# Editing a nanobody against a Streptomyces peptidoglycan binding-like domain

The target is a peptidoglycan binding-like domain-containing protein from Streptomyces.

Target sequence: MTYRSHLAAVLTTVALVGGTLATAGPAQAAPNVPNISKGSGNRAGVLCVQRGVNNWAQRTGQGRPLVEDKLFGSKTEAWVKKFQRASRLSVDGIVGKNTGNSILDNLTNDGTWRSACYGYIPSTRR

Starting nanobody, numbered sequentially along the chain: EVQLVESGGGLVQAGGSLRLSCVASGITISDDSMAWYRQPPGNERDWVATIYDDDTMYADSVKGRFTVSRDNAKNTLYLQMNSLEPEDTATYYCWDDNNKIWGQGTLVTVSS

Predicted complex (target, then binder):
Amino acid sequence: MTYRSHLAAVLTTVALVGGTLATAGPAQAAPNVPNISKGSGNRAGVLCVQRGVNNWAQRTGQGRPLVEDKLFGSKTEAWVKKFQRASRLSVDGIVGKNTGNSILDNLTNDGTWRSACYGYIPSTRR
Amino acid sequence: EVQLVESGGGLVQAGGSLRLSCVASGITISDDSMAWYRQPPGNERDWVATIYDDDTMYADSVKGRFTVSRDNAKNTLYLQMNSLEPEDTATYYCWDDNNKIWGQGTLVTVSS
């Protein structure tokens, strides 16, 4: 096998545990995605925001107000603010980690979308 | 009757490449959210990649090595897998998120 053995020999400073705790390879950290707001070039992230807001709006009787066009314009900003207010978040139109958490929560029962979006929007989820 | 049928799996050496195909019948997939999942031996099915419209999204473990695409004329979804590693060994499944249909899977084995 490879440099890994070599490197592991170096790191086997913990060698006393045969069952090394599984290279507790660093616990999977939340993705480090920058905030998403009006004018963002993160097309996949914007799509995820739009879909999460639409899912919330639909569940709360407001239809699906956003075209999922991957363009964070004024309408997307306005609906992010509505979503933030309903979610008791800071109402700033900016998708940071707290808003991103709520967006992912609204993608959970949406087939592939929570998994796909996880790495493209800011969050503290794992 | 709606079906997704995967093919292109097989045994490959580490560092090698494979292209998986998923042919859809009974539906047109051009407008659908389509995805690849994989199930490593003894593990749960994990998301790999999604294509929707002209956007693609990838699990961190495959970014830069795998490419999802589709050919609307052939009603076929593809997964190009490069720089394969033993950890990529799994049964790969095609998923149509709009119709909620799984394919039957194709086995990829990456040997060192």
């Amino acid at each position: 096998m490879t440099y890994r053995s070599h490197l592991a020999a170096v790191l086997t400073t913990v060698a006393l545990v045969g069952g090394t705790l599984a290279t507790a390879g660093p616990a999977q950290a939340a993705p480090n995605v920058p905030n998403i707001s009006k004018g963002s070039g993160n097309r996949a992230g914007v799509l995820c925001v739009q879909r999460g807001v639409n899912n919330w709006a639909q569940r709360t009787g407001q239809g699906r107000p956003l075209v999922e066009d991957k363009l964070f314009g004024s309408k997307t900003e306005a609906w992010v603010k509505k979503f933030q207010r309903a979610s008791r978040l800071s109402v700033d139109g900016i998708v940071g980690k707290n808003t991103g958490n709520s967006i992912l929560d609204n993608l959970t029962n949406d087939g592939t979308w929570r998994s796909a979006c996880y790495g493209y929007i800011p969050s503290t989820r794992r | 009757e709606v079906q997704l049928v995967e093919s292109g799996g097989g045994l490959v050496q580490a560092g090698g490449s494979l292209r998986l195909s998923c042919v859809a019948s009974g539906i047109t997939i051009s407008d659908d959210s389509m995805a690849w999942y994989r199930q490593p031996p003894g593990n749960e099915r994990d998301w790999v990649a999604t294509i929707y419209d002209d956007d693609t999204m990838y699990a961190d473990s495959v970014k830069g090595r795998f490419t999802v695409s589709r050919d609307n004329a052939k009603n076929t979804l593809y997964l190009q897998m490069n720089s394969l590693e033993p950890e990529d060994t799994a049964t790969y499944y095609c998923w149509d998120d709009n119709n909620k249909i799984w394919g039957q899977g194709t086995l990829v084995t990456v040997s060192s």

All structures and binding effects described here were predicted by computation, and none was measured.

## Variant 1: K100D

The first edit reversed the charge of binder residue K100, a CDR3 lysine that only grazed the target's G111. The modelled interaction became much weaker, and the starting design remained the baseline.

The variant could not be placed reliably on the target. So slight a contact does not explain the loss, although an extra negative charge may have been unwelcome near the target's D110.

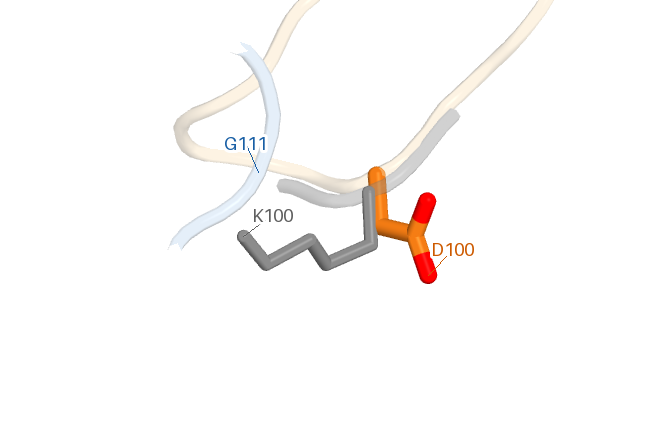
K100D near target G111, with the old side chain in gray, the new one in orange and the target in blue. In every panel, a dashed line is a polar contact in that particular model; only those that persist from model to model count as bonds in the text.

## Variant 2: D53F and Y58F

Two CDR2 residues became phenylalanine. D53 had formed a salt bridge with the target's K70, while Y58 had hydrogen-bonded through its backbone to the target's Y120. Together the edits greatly weakened the modelled interaction, and both were dropped.

No dependable binding arrangement emerged. Phenylalanine cannot replace a salt bridge but can still make a backbone bond, so D53F was the likelier cause, though the edits were not separated.

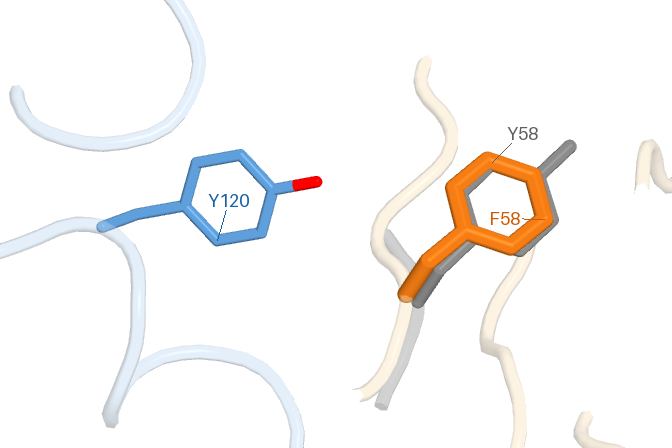
The Y58F edit beside target Y120.

## Variant 3: Y58L

This time Y58, with its backbone bond to target Y120, was edited alone, to leucine. The modelled interaction stayed about as strong, and the baseline was unchanged.

L58 made the same bond. A main-chain contact can survive a change of side chain, and the aromatic ring apparently contributed little. This added to the suspicion that D53F had caused the previous loss.

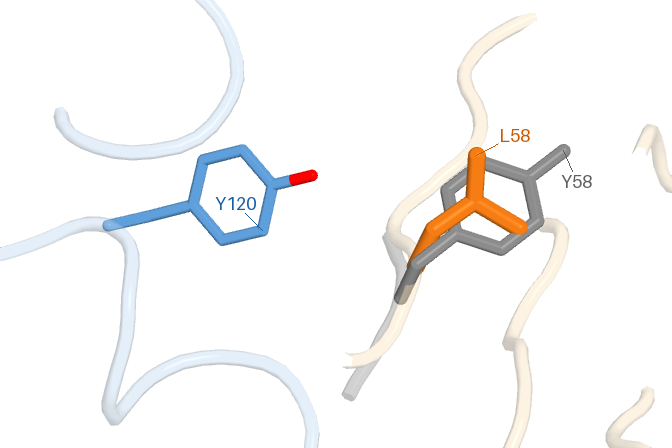
Y58L shown with target Y120.

## Variant 4: T50Y

In the binder's CDR2, T50 hydrogen-bonded to T112 on a target helix. Replacing it with tyrosine made the modelled interaction far weaker, so threonine stayed.

The variant's position on the target was uncertain. Both residues carry a hydroxyl, but tyrosine holds it much farther from the backbone, on a bulky ring. It probably could not reproduce threonine's close fit against the helix.

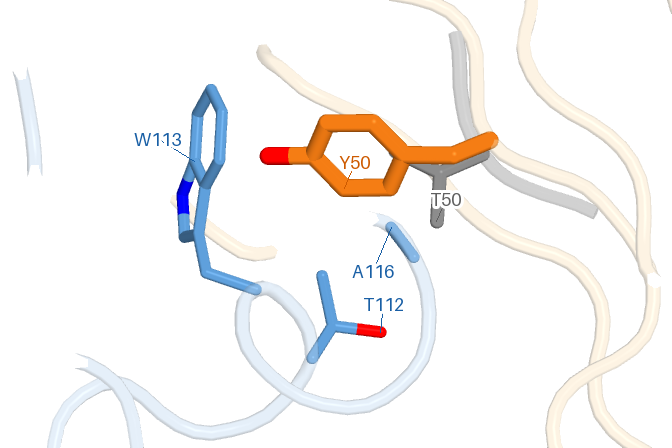
T50Y with target residues T112, W113 and A116.

## Variant 5: M57W and Y58I

The binder's M57 lay against a largely hydrophobic patch formed by target residues A44, L47, W113, A116 and Y120. It became tryptophan, while its neighbor Y58, backbone-bonded to Y120, became isoleucine. The modelled interaction grew much stronger, and this variant became the baseline.

W57 retained the contacts with that patch and added a hydrogen bond to the backbone of A44. I58 kept the bond to Y120, and the binder's T50 came into contact with target W113. Tryptophan offers both a broad nonpolar face and an NH donor, which plausibly suited this site. Neither edit was tested alone, however, so the gain belonged to the pair.

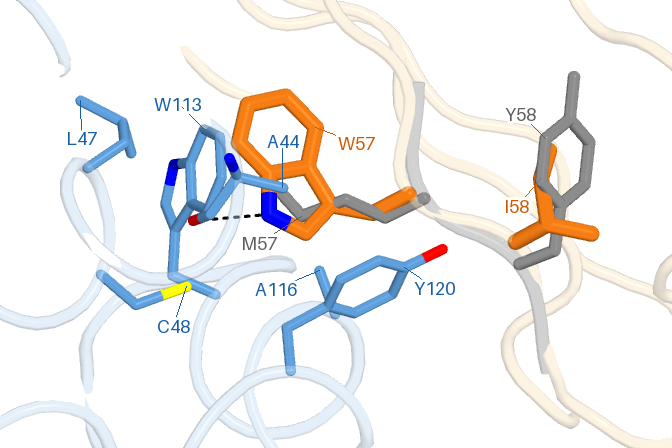
M57W and Y58I with target residues A44, L47, C48, W113, A116 and Y120.

## Variant 6: S33A

S33, in CDR1, rested against the target's W113. With alanine in its place, the modelled interaction was stronger, and the edit joined the baseline.

A33 touched the same tryptophan, so no new contact explained the gain. The serine had made no hydrogen bond to the target, and a plain methyl group may have been a better neighbor for the ring than a partly buried hydroxyl.

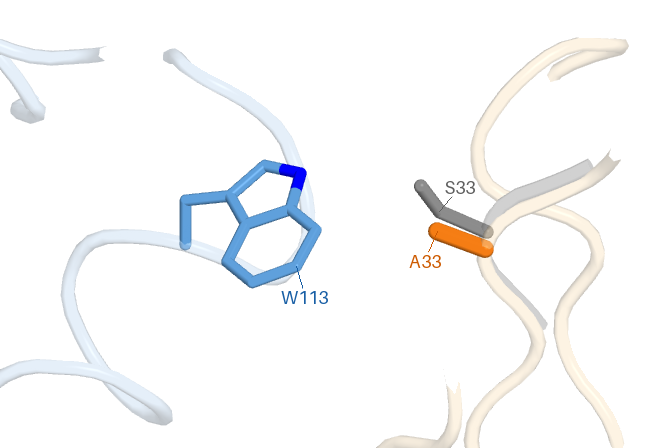
S33A next to target W113.

## Variant 7: Y52N

The CDR2 residue Y52, which leaned on the target's L47 and W113, was changed to asparagine. A large drop in the strength of the modelled interaction followed, and the edit was discarded.

The prediction did not settle on a trustworthy complex. Asparagine is short and polar, and it probably left uncovered the hydrophobic surface that the tyrosine ring had shielded.

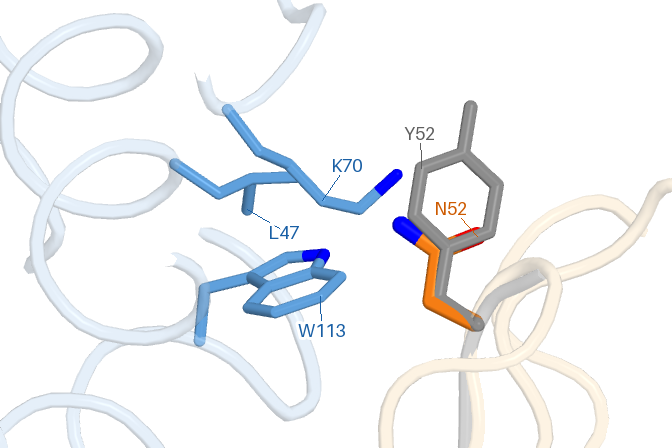
Y52N overlaid on the baseline pose, with target L47, K70 and W113.

## Variant 8: I58T

The binder's I58, bonded through its backbone to target Y120, became the smaller, more polar threonine. This made no appreciable difference to the modelled interaction, and the baseline kept isoleucine.

T58 preserved the bond. Position 58 again appeared to work through its main chain, which indirectly pointed to W57 as the larger contributor in variant 5.

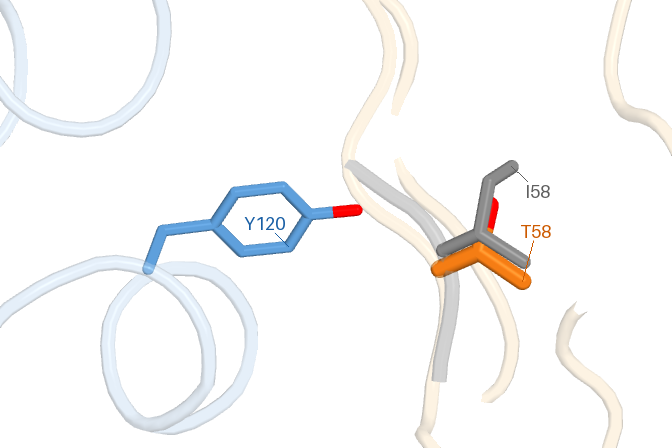
I58T alongside target Y120.

## Variant 9: T50S and D53I

In the baseline, binder T50 both hydrogen-bonded to and nestled against target T112, and binder D53 paired with target K70. They became serine and isoleucine, respectively. The modelled interaction weakened sharply, and neither edit was kept.

No binding mode could be assigned with confidence. Serine retains the hydroxyl but lacks threonine's methyl group, while isoleucine removes the charge needed for the salt bridge. Either loss could have been responsible.

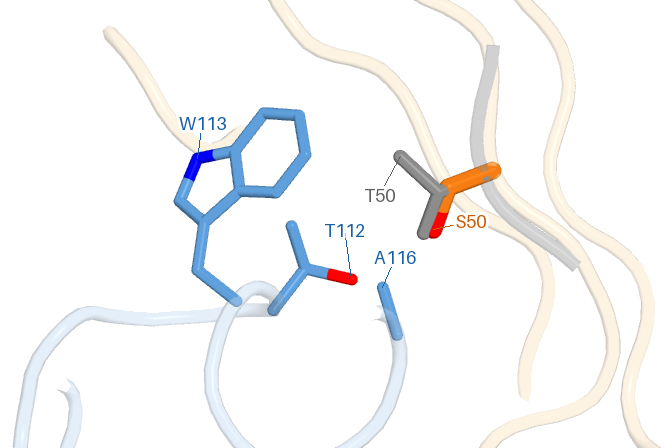
T50S overlaid on the baseline pose, with target T112, W113 and A116.

## Variant 10: D97K

D97, in CDR3, sat against target G111 and T112 and hydrogen-bonded to the T112 backbone and to W113. It also lay close to the like-charged D110 of the target. Switching it to lysine left the modelled interaction far weaker, and the baseline stood.

The complex was no longer reliably predicted. A positive charge might seem a natural partner for D110, but lysine is long and cannot accept hydrogen bonds through its charged tip. Losing aspartate's short-range bonds probably outweighed any attraction.

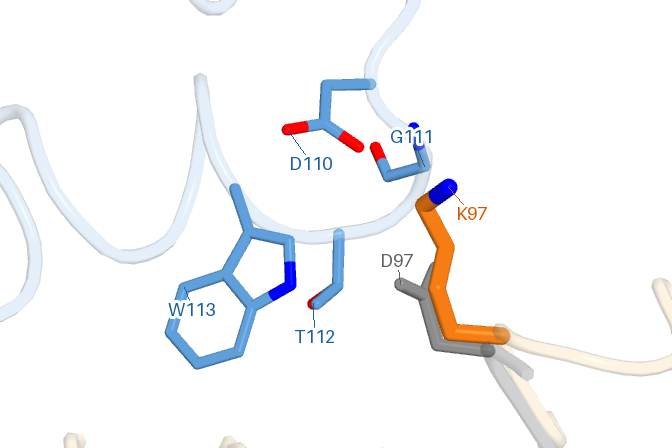
D97K overlaid on the baseline pose, with target D110, G111, T112 and W113.

## Variant 11: D97L

The same aspartate, bonded to target T112 and W113 and close to D110, was next replaced by uncharged leucine. Here too the modelled interaction lost much of its strength, and the edit was set aside.

Where this variant would sit was unclear. Leucine branches like aspartate and avoids the charge repulsion, but its side chain cannot hydrogen-bond. Shape alone was apparently insufficient.

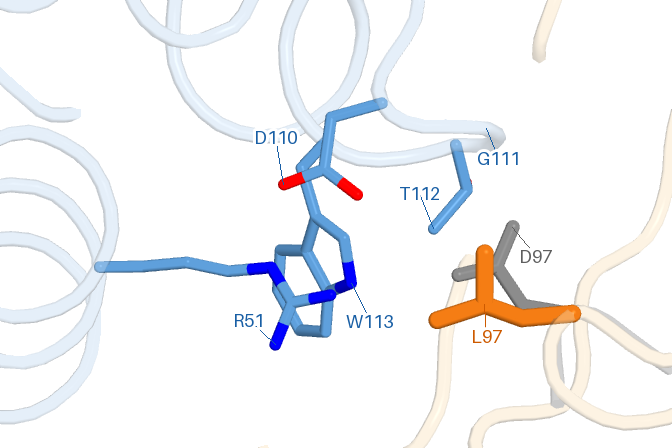
D97L overlaid on the baseline pose, with target R51, D110, G111, T112 and W113.

## Variant 12: T50Y and W57I

Tyrosine replaced binder T50, the partner of target T112. Isoleucine replaced binder W57, which covered the hydrophobic patch and bonded to the backbone of target A44. The result was a much weaker modelled interaction, and the baseline kept both original residues.

No convincing placement was found. Isoleucine offers less surface than tryptophan and no side-chain donor, but T50Y had already been very damaging alone, so the cost of W57I could not be judged.

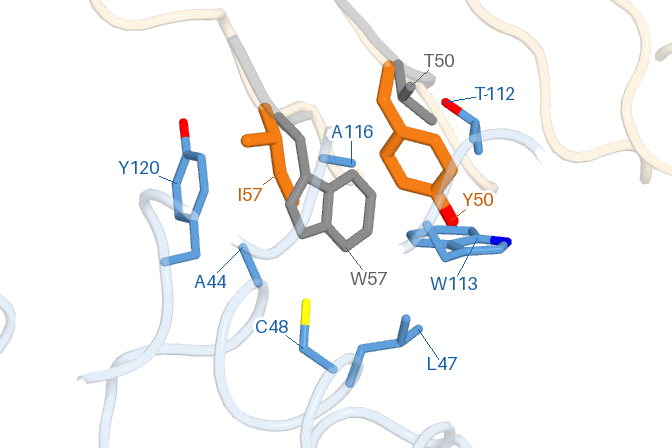
W57I and T50Y overlaid on the baseline pose, with target residues including A44, L47, T112, W113 and Y120.

## Variant 13: D97N

Asparagine, the neutral amide counterpart of aspartate, replaced binder D97 in its contacts with target G111, T112 and W113, near D110. The modelled interaction got weaker, though less severely than with lysine or leucine, and aspartate was retained.

N97 still touched G111 and T112 and bonded to the T112 backbone. The like-charge pairing with D110 disappeared, but so did the hydrogen bond to W113. The three replacements together suggested that this site favored a compact side chain with two accepting oxygens, even near another acid.

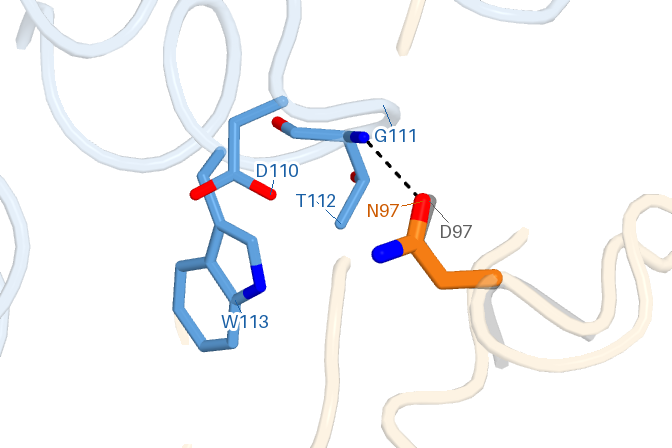
D97N with the baseline binder overlaid on the variant's pose, showing target D110, G111, T112 and W113.

## Variant 14: T50S and Y52F

Two conservative edits removed the methyl group from binder T50, which contacted target T112, and the hydroxyl from binder Y52, which lay against target L47 and W113. The modelled interaction was greatly weakened, and neither edit went forward.

The variant lacked a well-defined position on the target. T50S had now appeared in two heavily weakened variants, but never alone. The tyrosine hydroxyl might also have mattered, although it had shown no hydrogen bond to the target.

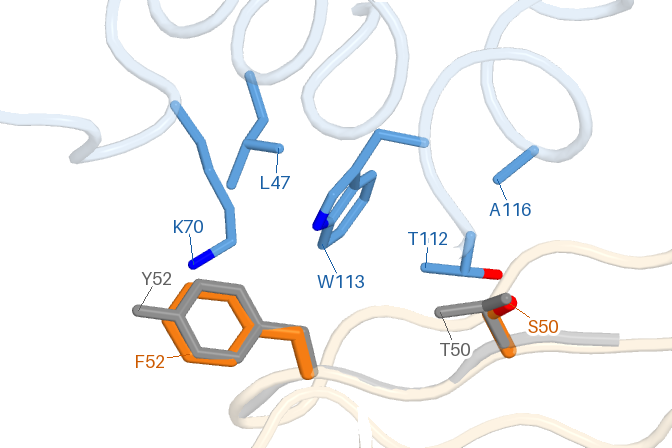
Y52F and T50S overlaid on the baseline pose, with target L47, K70, T112, W113 and A116.

## Variant 15: T56A

T56, in CDR2, made only glancing contact with the target's A44 and Y120. Trimming it to alanine left the modelled interaction essentially unchanged, and the edit was not adopted.

A56 brushed the same residues just as lightly. This side chain seemed to contribute little, despite lying next to W57 in the sequence.

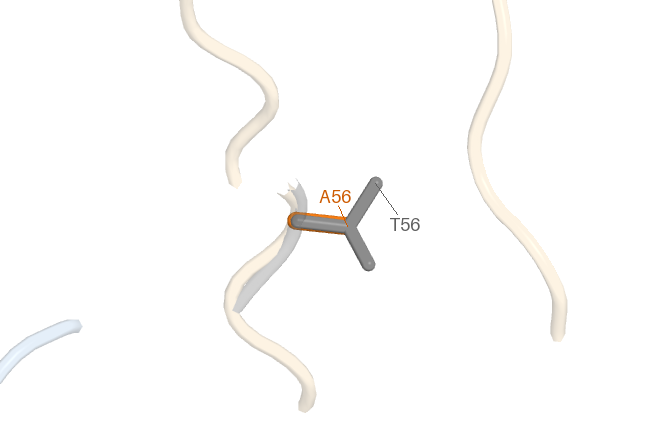
The T56A edit, with no target residue near enough to be drawn.

## Variant 16: Y52V

Valine took the place of binder Y52, the ring resting on target L47 and W113. The modelled interaction came out far weaker, so tyrosine remained.

Its binding geometry could not be predicted with confidence. Valine is hydrophobic, yet it fared poorly just as polar asparagine had. Both probably lacked the reach and flat surface needed to span L47 and W113.

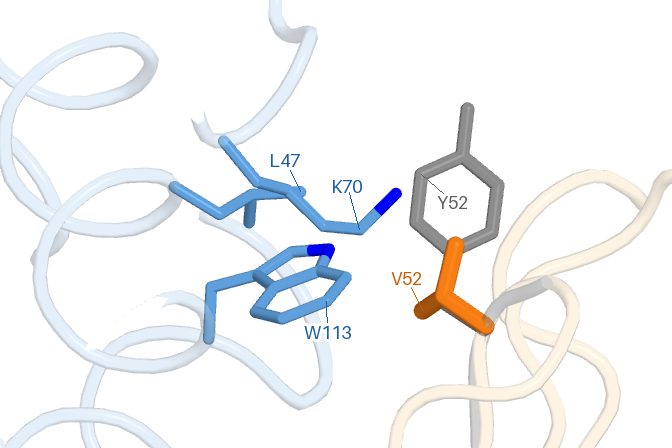
Y52V overlaid on the baseline pose, with target L47, K70 and W113.

## Variant 17: D55L

In the baseline, the CDR2 residue D55 formed salt bridges with target R43 and K70 and also lay against K70. It was changed to leucine. The modelled interaction strengthened, and the edit was carried forward.

L55 fitted against R43, A44 and K70, while the binder's D54 gained a salt bridge with R43 and D53 kept its own with K70. Arginine and lysine have long nonpolar stems beneath their charged tips. Leucine probably exploited those stems while the neighboring aspartates satisfied both charges.

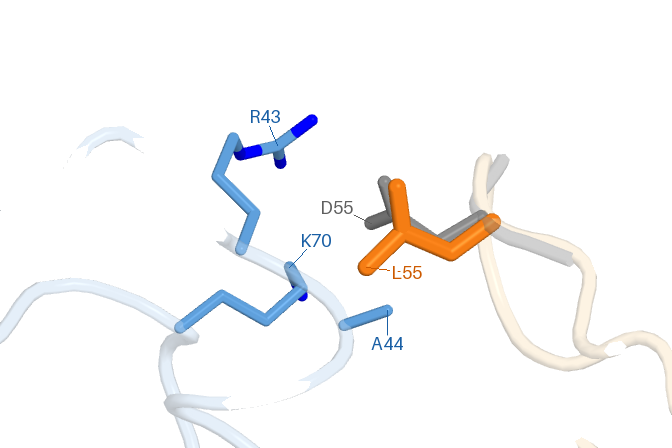
D55L with target residues R43, A44 and K70.

## The final design

Variant 17 was the best design overall, carrying S33A, D55L, M57W and Y58I. Its modelled interaction was much stronger than that of the starting nanobody, and its interface was confidently predicted.

Final sequence: EVQLVESGGGLVQAGGSLRLSCVASGITISDDAMAWYRQPPGNERDWVATIYDDLTWIADSVKGRFTVSRDNAKNTLYLQMNSLEPEDTATYYCWDDNNKIWGQGTLVTVSS

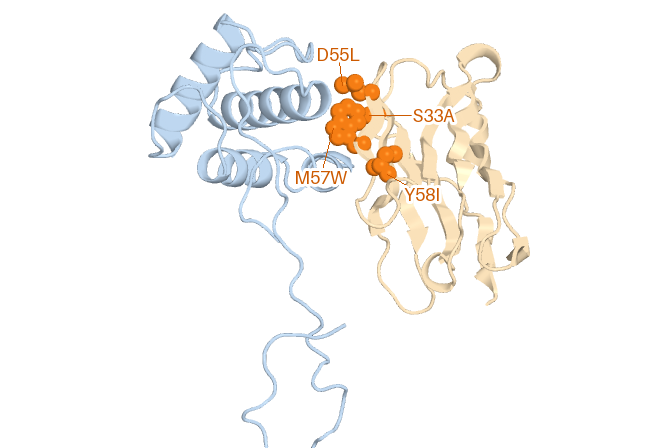
The final complex, with the target in pale blue, the binder in pale orange and the side chains that differ from the start as orange spheres.

## What this target wants from a binder

The predictions favored broad coverage of the hydrophobic surface around target A44, L47, W113, A116 and Y120. Tyrosine at binder position 52 and tryptophan at 57 supplied it, with W57 also bonding to the A44 backbone. At position 33, alanine suited W113 better than serine did.

Around target T112, the models favored closely fitted hydrogen bonds from threonine at binder position 50 and aspartate at 97, the latter also reaching W113. The framework residues Y37 and W47 bonded to T112 as well, and W47 lay against S115 and A116, though neither was edited.

Near target R43 and K70, the preferred arrangement was leucine at binder position 55 beside aspartates at 53 and 54. Position 58, which bonded through its backbone, tolerated several side chains, and position 56 accepted alanine.

The predictions argued against small residues at 52, tyrosine at 50, aspartate at 100, and lysine, leucine or asparagine at 97. Hydrophobic residues at 53 and serine at 50 also looked risky, but were tried only alongside other edits.